# Fitting a nanobody to Protein ninG

A phenylalanine on a helix of Protein ninG sits at this binding site, among charged and polar side chains and a tyrosine from another helix. The binder is a nanobody, with recognition loops CDR1, CDR2 and CDR3. Every structure and binding verdict here comes from computation, and none is measured.

Target: MKKIDLPKLKKKAQEVFNRWIRERDKNFGCISCGGNVDHAGHYFSSGHYTILTFDEINVNGQCLRCNNFLHGNLIHYRMGLVERYGDKIVGELEIKSRNKVKKWDRVELEDIISKYKL

Starting nanobody: QVQLQESGGGLVQAGGSLRLSCAASGTTFRYWNMGWYRQAPGKEREFVAAIRVDGSTKYADSVKGRFTISRDNAKNTVYLQMNSLKPEDTAVYYCAVLQGFSRRKLKAAYWGQGTQVTVSS

The two are predicted to dock like this:
């Protein structure tokens, strides 16, 4: 069997993970405003904080308005995180973000796909 | 999806104790705020206790000091230890996954099916 290239595998893992997040959060509502869950939005962006790409606290359901028009609505995002998880867990996430970069290897990405497949 | 199954209800004499359990399905339990509610016949469902993912708790005034909520994330289970039970504690007790933890956000996103607790005089 030919191996899928690494960028495509990462994209697939993100799609699987994001779908899992939307399903997890559909009855919780948008983390920022309580509205509909349209997207899997990030507190720390996956482009800049690759270590947090698949972090279950960093990624939460968001409505189209908060994620797109309000550029993530990050002040209210953080307020939602504290309401849901408490200051300690949000603080731990923020400490983890200080080590921004992680290169995801093939085995890790395949494990992510398997773990979050609906 | 999210499924909750309560157990541990039953008949107990006033002054007695009972421990309710709620087993949750899913790999995300450790990230859920959990709560207990109760509903007596002819009354509205009322809040009893809640526990956040960080372990912080809230209680209804009527149960403070008598009931203790706890969780075991390894077993995907939340508990309600009920001590010094009174006849007015008689109700169907429901486990819930909560949308938030503030007074305005102690709304349930998912409910269990309930377990009967009956406290006799």
């Amino acid at each position: 069997m030919k191996k899928i290239d690494l960028p495509k595998l990462k994209k697939k893992a993100q799609e699987v993970f994001n779908r899992w997040i939307r399903e997890r959060d559909k009855n919780f509502g948008c983390i920022s405003c309580g509205g509909n869950v349209d997207h899997a939005g990030h507190y720390f962006s996956s482009g800049h904080y690759t270590i947090l790409t698949f972090d279950e606290i960093n990624v939460n359901g968001q409505c189209l308005r908060c994620n797109n028009f309000l550029h993530g609505n990050l002040i209210h995002y953080r307020m939602g995180l504290v309401e849901r998880y408490g200051d300690k867990i949000v603080g731990e996430l923020e400490i983890k973000s200080r080590n921004k970069v992680k290169k995801w290897d093939r085995v890790e990405l395949e494990d992510i796909i398997s773990k979050y497949k609906l | 999806q999210v499924q909750l199954q309560e157990s541990g209800g039953g008949l107990v004499q006033a002054g007695g104790s009972l421990r309710l359990s709620c087993a949750a399905s899913g790999t995300t339990f450790r990230y859920w705020n959990m709560g207990w509610y109760r509903q007596a016949p002819g009354k509205e469902r009322e809040f009893v206790a809640a526990i956040r993912v960080d372990g912080s708790t809230k209680y209804a005034d009527s149960v403070k000091g008598r009931f203790t909520i706890s969780r075991d994330n390894a077993k995907n289970t939340v508990y309600l230890q009920m001590n010094s039970l009174k006849p007015e504690d008689t109700a169907v007790y429901y486990c819930a996954v909560l949308q938030g933890f503030s007074r305005r956000k102690l709304k349930a996103a998912y409910w269990g099916q309930g377990t009967q607790v009956t406290v006799s005089s």

Numbering runs sequentially along each chain, not by an antibody scheme. All mutations are in the binder, and each round builds on the best design so far.

## The contacts around target Phe28 and Glu83

Problem: In CDR1, Trp32 grazes target Phe28. True or false: p.Trp32Tyr is predicted to bind less tightly than the starting design.

Solution: False; predicted binding is roughly equal. Tyr32 finds no steady contact, suggesting that tryptophan's touch adds little. The starting design stays.

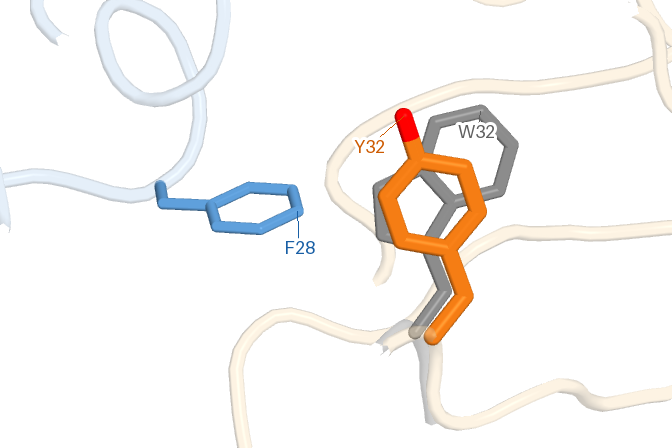
p.Trp32Tyr beside target Phe28, with the old side chain gray, the new one orange and target residues blue. Dashes in these pictures mark polar contacts in a single prediction; the text goes by what most predictions agree on, which may be fewer bonds.

Problem: In CDR3, Gln99 hydrogen-bonds to the backbone of target Asn27. Is p.Gln99Tyr predicted to be a tighter or a looser binder?

Solution: Neither, so it is set aside. Tyr99 trades the bond for packing against target Phe28, apparently an even exchange.

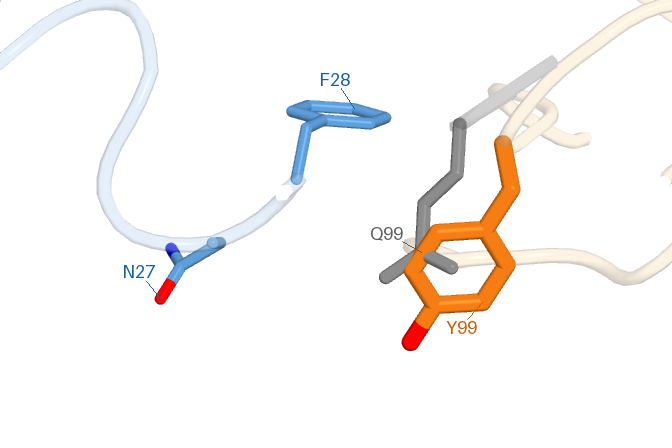
p.Gln99Tyr with target Asn27 and Phe28.

Problem: In CDR3, Gly100 brushes target Glu83, which Ser102 hydrogen-bonds through backbone and side chain. Does p.Gly100Lys + p.Ser102Arg enhance predicted affinity?

Solution: No, it is comparable, and neither is kept. The binder shifts, with Arg102 bonding to the backbone of target Ser32 and packing on target Cys33, while Lys100 only skims Glu83. Gains and losses seem to cancel.

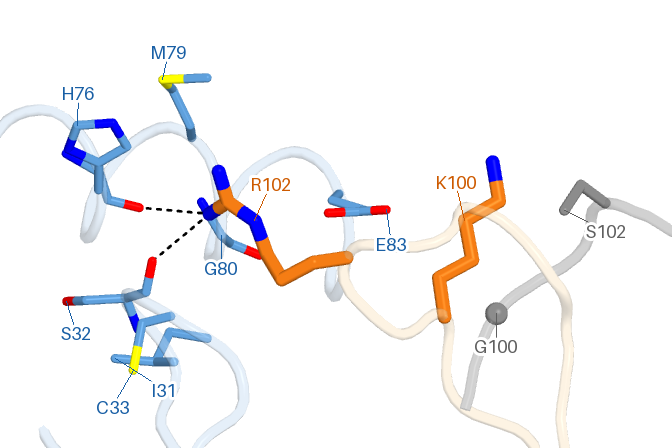
p.Gly100Lys + p.Ser102Arg near target Ser32, Cys33 and Glu83, with the old binder laid onto the new pose.

Problem: Trp32 still grazes target Phe28, and Gln99 bonds to target Asn27. True or false: p.Trp32Tyr + p.Gln99Lys loosens predicted binding.

Solution: False; predicted binding is tighter, and both mutations are carried forward. Tyr32 now packs against target Arg24 and Phe28, while Lys99 lightly touches Asn27 and Phe28. Since Tyr32 alone is neutral, the gain probably needs the lysine, alone or in partnership.

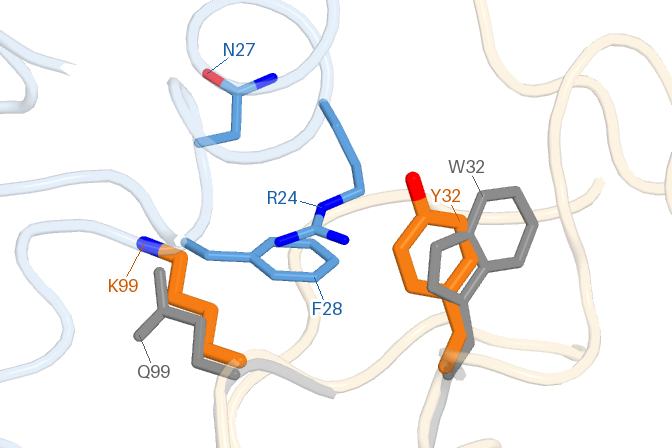
p.Trp32Tyr + p.Gln99Lys with target Arg24, Asn27 and Phe28.

## CDR2 and the flanking contacts

Problem: In CDR2, Asp54 rests against target Tyr85. Relative to the best design so far, is p.Asp54Glu modelled as tighter or looser?

Solution: Looser, so Asp54 stays. Glu54 only grazes target Tyr85 and Ile89, and binder Arg52 and Ser102 each lose a hydrogen bond to target Glu83. The charge is unchanged, so the extra length is the likely problem.

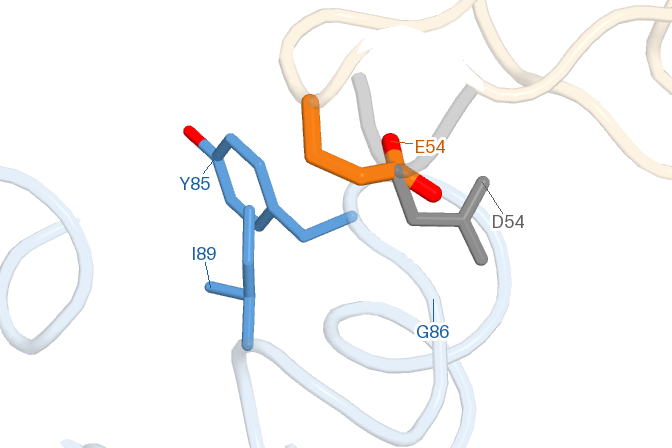
p.Asp54Glu with target Tyr85, Gly86 and Ile89.

Problem: In CDR1, Thr28 packs on target Trp20; in CDR3, Phe101 brushes target Glu83. Does p.Thr28Lys + p.Phe101Asn raise predicted affinity?

Solution: No, it lowers it, and the pair is dropped. The variant has no reliable pose, so contacts cannot explain the loss or assign it to either mutation.

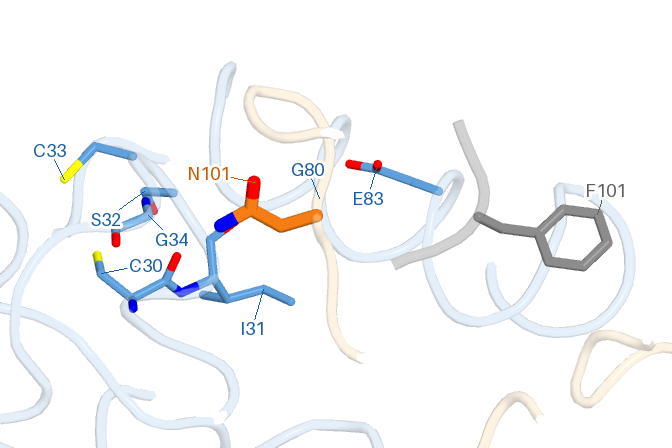
p.Phe101Asn near target Cys33 and Glu83, with the variant laid onto the earlier design's pose.

Problem: In CDR3, Lys105 skims target Glu83 and Ala109 packs on target Phe28. True or false: p.Lys105Arg + p.Ala109Tyr weakens predicted binding.

Solution: False; it is predicted to be about equal, and is not adopted. Arg105 packs on Glu83 and Tyr109 on target Asn27, but binder Tyr32 and Val97 lose their packing on Phe28. The added bulk seems merely to redistribute contacts.

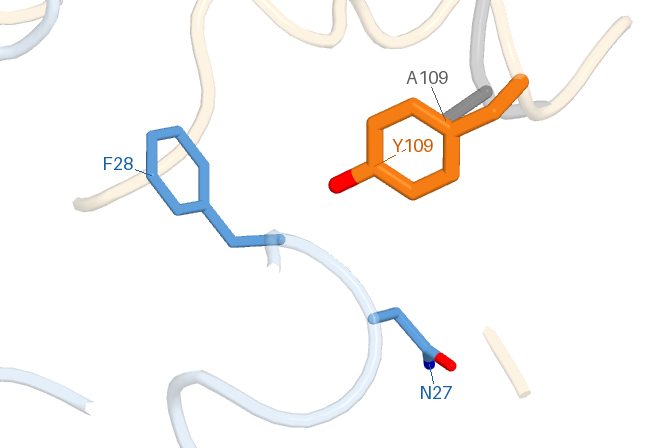
p.Ala109Tyr with target Asn27 and Phe28, the old binder laid onto the new pose.

Problem: In CDR2, Arg52 hydrogen-bonds to the backbone of target Val82 and Glu83 and packs on target Arg84 and Tyr85. Is p.Arg52Ser expected to bind more tightly or more loosely?

Solution: Far more tightly in the prediction, and it is kept. Ser52 has no steady contact, but binder Thr28 gains a hydrogen bond to target Glu56, Tyr31 reaches target Ile89, and Lys99 bonds to the backbone of target Asn27. Despite its own bonds, the bulky arginine may have been keeping the other loops from settling.

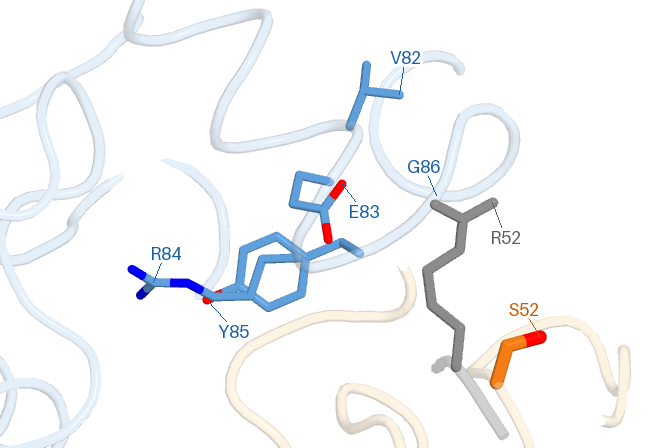
p.Arg52Ser beside target Val82 through Gly86.

Problem: In CDR2, Val53 packs on target Tyr85 and Ile89, while Ser56 has no steady partner. Does p.Val53Ala + p.Ser56Asp enhance predicted affinity?

Solution: Yes, and both join the best design so far. Ala53 just brushes Tyr85 and Asp56 remains free, but binder Arg30 forms a salt bridge with target Glu92 and Tyr32 packs on Tyr85. A slimmer CDR2 may make room for CDR1, though neither mutation is tested alone.

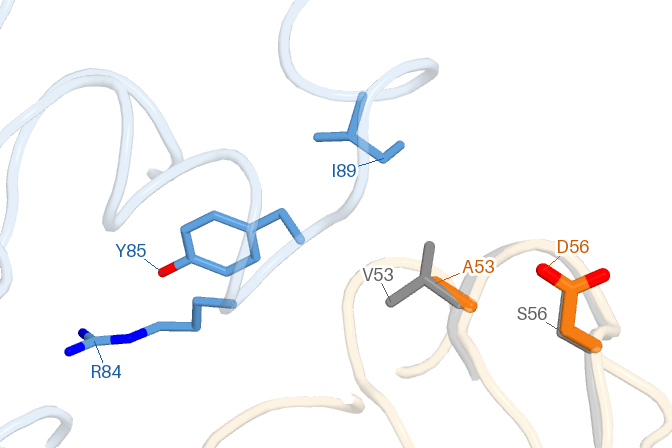
p.Val53Ala + p.Ser56Asp near target Arg84, Tyr85 and Ile89.

## CDR1 and its neighbouring loops

Problem: In CDR1, Gly26 grazes target Trp20, and Tyr31 packs on target Glu56, Ile57, Tyr85 and Ile89. True or false: p.Gly26Met + p.Tyr31Met is modelled to bind less tightly.

Solution: True, so it is discarded. Met26 has no steady contact, Met31 misses Ile89, and binder Tyr32 leaves Tyr85. Losing either the rigid ring or glycine's backbone freedom could be responsible.

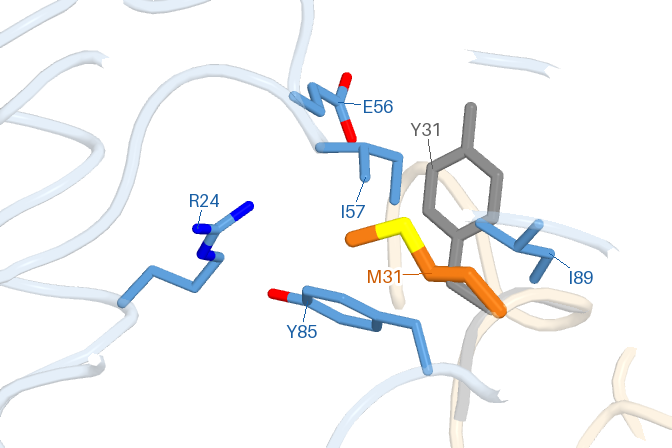
p.Tyr31Met among target Glu56, Ile57, Tyr85 and Ile89.

Problem: Arg30 forms the salt bridge with target Glu92, and Asp54 skims target Gly86, Asp87 and Lys88. Is p.Arg30Lys + p.Asp54Lys a tighter or a looser binder in the model?

Solution: Far looser, and both are dropped. Neither lysine holds a contact, and binder Thr28 loses its bond to target Glu56. The broken salt bridge may matter, as may reversing a charge near target Lys88.

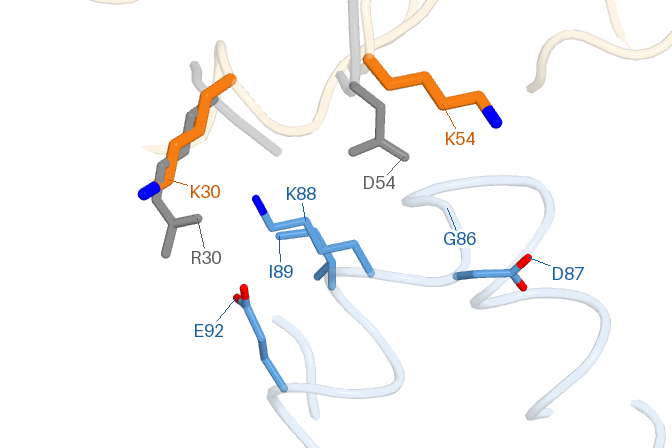
p.Arg30Lys + p.Asp54Lys with target Asp87, Lys88 and Glu92.

Problem: Tyr31 lies against target Glu56, Ile57, Tyr85 and Ile89, and Tyr32 against target Phe28 and Tyr85. Does p.Tyr31His + p.Tyr32Phe improve predicted affinity?

Solution: No, it is comparable, and the tyrosines stay. His31 retains Ile57 and Tyr85, and Phe32 retains both partners. The rings seem to matter more than the hydroxyls.

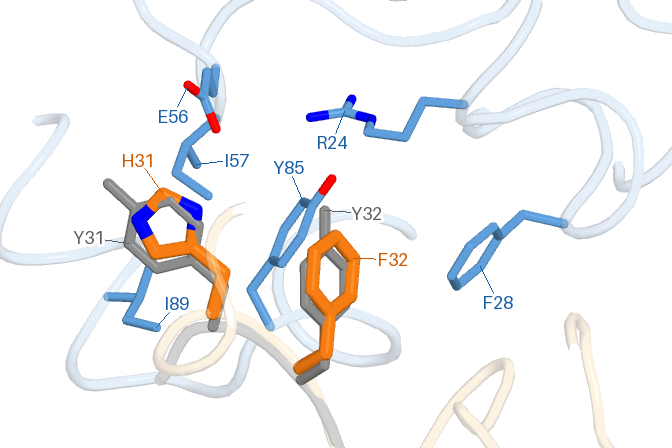
p.Tyr31His + p.Tyr32Phe with target Phe28, Ile57 and Tyr85.

Problem: Asp54 lightly touches target Gly86 through Lys88, while Lys99 bonds to the backbone of target Asn27 and packs on target Phe28. True or false: p.Asp54Val + p.Lys99Thr weakens predicted binding.

Solution: True, by a large margin, so neither is kept. Val54 grazes only Lys88, Thr99 keeps the packing without the bond, and binder Arg30 loses its salt bridge. Threonine may be too short to reach Asn27, but removing the aspartate could matter as much.

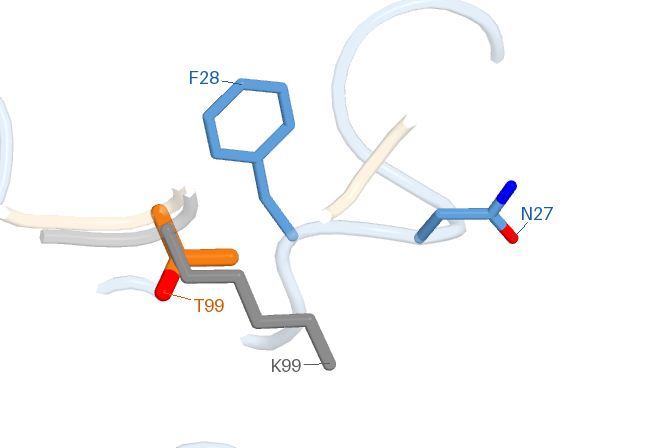
p.Lys99Thr with target Asn27 and Phe28.

## CDR3 and the aromatic contacts

Problem: In CDR3, Leu106 has no steady target contact. Is p.Leu106Arg predicted to bind more tightly or more loosely?

Solution: More loosely, so Leu106 stays. Arg106 makes no steady contact either, leaving the loss unexplained by the interface.

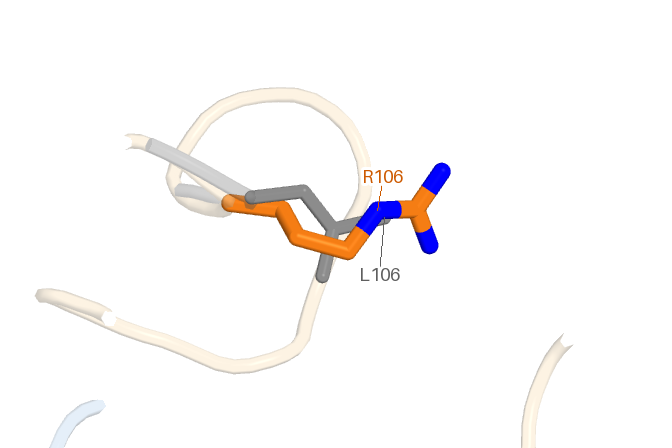
p.Leu106Arg, with no target residue close enough to draw.

Problem: Ser102 holds target Glu83 through backbone and side-chain hydrogen bonds. Does p.Ser102Leu enhance predicted affinity?

Solution: No, it is comparable, and serine stays. Leu102 keeps the backbone bond and packs on target Val82 and Glu83, which appears to compensate for the missing hydroxyl.

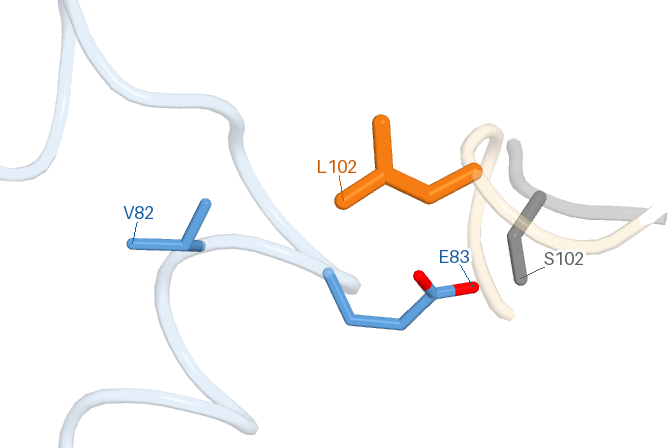
p.Ser102Leu with target Val82 and Glu83.

Problem: Gly26 brushes target Trp20, and the backbone of Phe101 bonds to target Glu83. True or false: p.Gly26Ala + p.Phe101Leu is expected to bind less tightly.

Solution: True, far less tightly, and it is dropped. Ala26 has no steady contact, Leu101 only grazes Glu83, and CDR1 loses its bonds to target Glu56 and Glu92. Either original residue may support loop shape, but neither is ever changed alone.

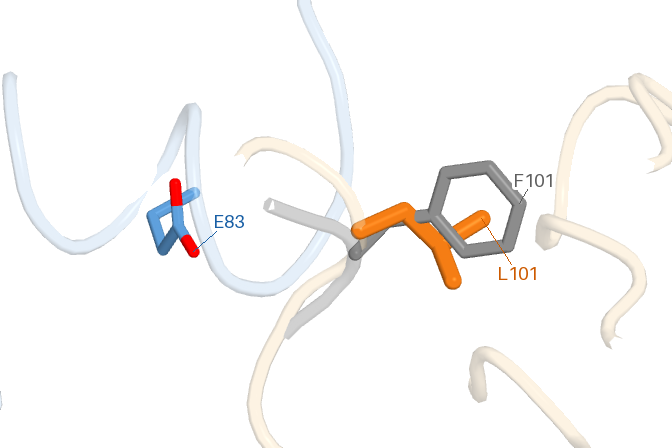
p.Phe101Leu beside target Glu83.

Problem: Tyr32 packs against target Phe28 and Tyr85. Is p.Tyr32Gly modelled as a tighter or a looser binder?

Solution: Far looser, so Tyr32 stays. Gly32 merely skims target Arg84, binder Lys99 loses its packing on Phe28, and the Arg30 salt bridge disappears. The ring probably both fills space and steadies neighbouring contacts.

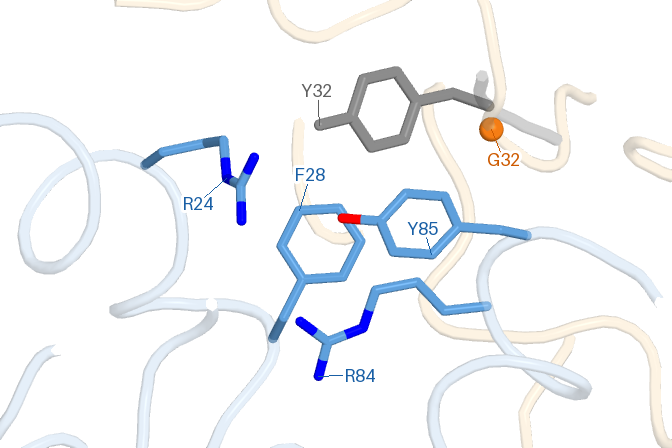
p.Tyr32Gly with target Phe28, Arg84 and Tyr85.

Problem: Tyr32 contacts target Phe28 and Tyr85, and Ser102 bonds to target Glu83. Does p.Tyr32Asp + p.Ser102Pro increase predicted affinity?

Solution: No, it falls sharply, and the pair is discarded. The binder shifts, Asp32 has no steady contact, and Pro102 packs on target Arg84 without bonding to Glu83. Losing the ring may suffice, as with glycine, though proline also cannot donate a backbone hydrogen bond.

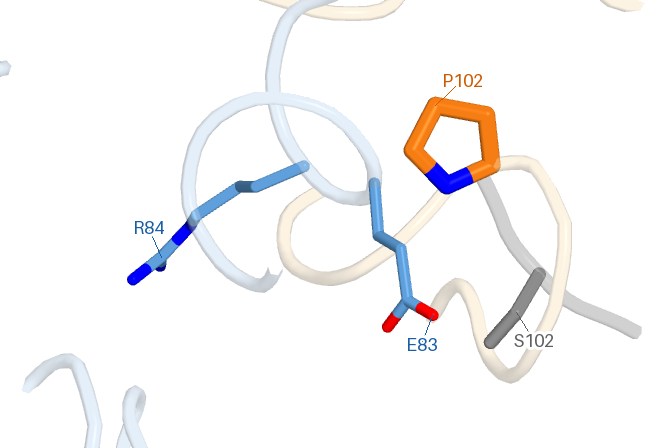
p.Ser102Pro with target Glu83 and Arg84, the old binder laid onto the new pose.

## The interface as a whole

The overall best design carries p.Trp32Tyr + p.Arg52Ser + p.Val53Ala + p.Ser56Asp + p.Gln99Lys. It is predicted to bind far more tightly than the start, with a confidently modelled interface.

Final nanobody: QVQLQESGGGLVQAGGSLRLSCAASGTTFRYYNMGWYRQAPGKEREFVAAISADGDTKYADSVKGRFTISRDNAKNTVYLQMNSLKPEDTAVYYCAVLKGFSRRKLKAAYWGQGTQVTVSS

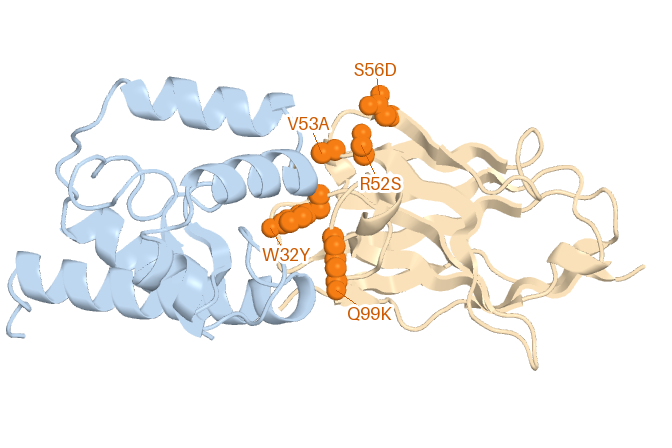
The final complex, target pale blue and binder pale orange, with side chains that differ from the start as orange spheres.

The predictions favor an aromatic ring at binder position 32, against target Phe28 and Tyr85, and probably another at 31, against target Ile57 and Tyr85. They also favor a small side chain at 52 and, less certainly, at 53: here, giving up direct contacts appears to let the other loops fit better.

Polar contacts surround this core. In CDR1, Thr28 bonds to target Glu56, Arg30 pairs with target Glu92, and Asn33 bonds to the backbone of target Arg84. In CDR3, a long Lys99 reaches the backbone of target Asn27, Ala109 and Tyr110 pack on target Phe28, and the backbone at 101 and 102 holds target Glu83, with serine or leucine acceptable at 102.

The predictions argue against stripping the ring from 32, restoring arginine at 52, lengthening Asp54 or putting arginine at 106. Gly26 and Phe101 also look best left alone, although that evidence comes only from paired mutations.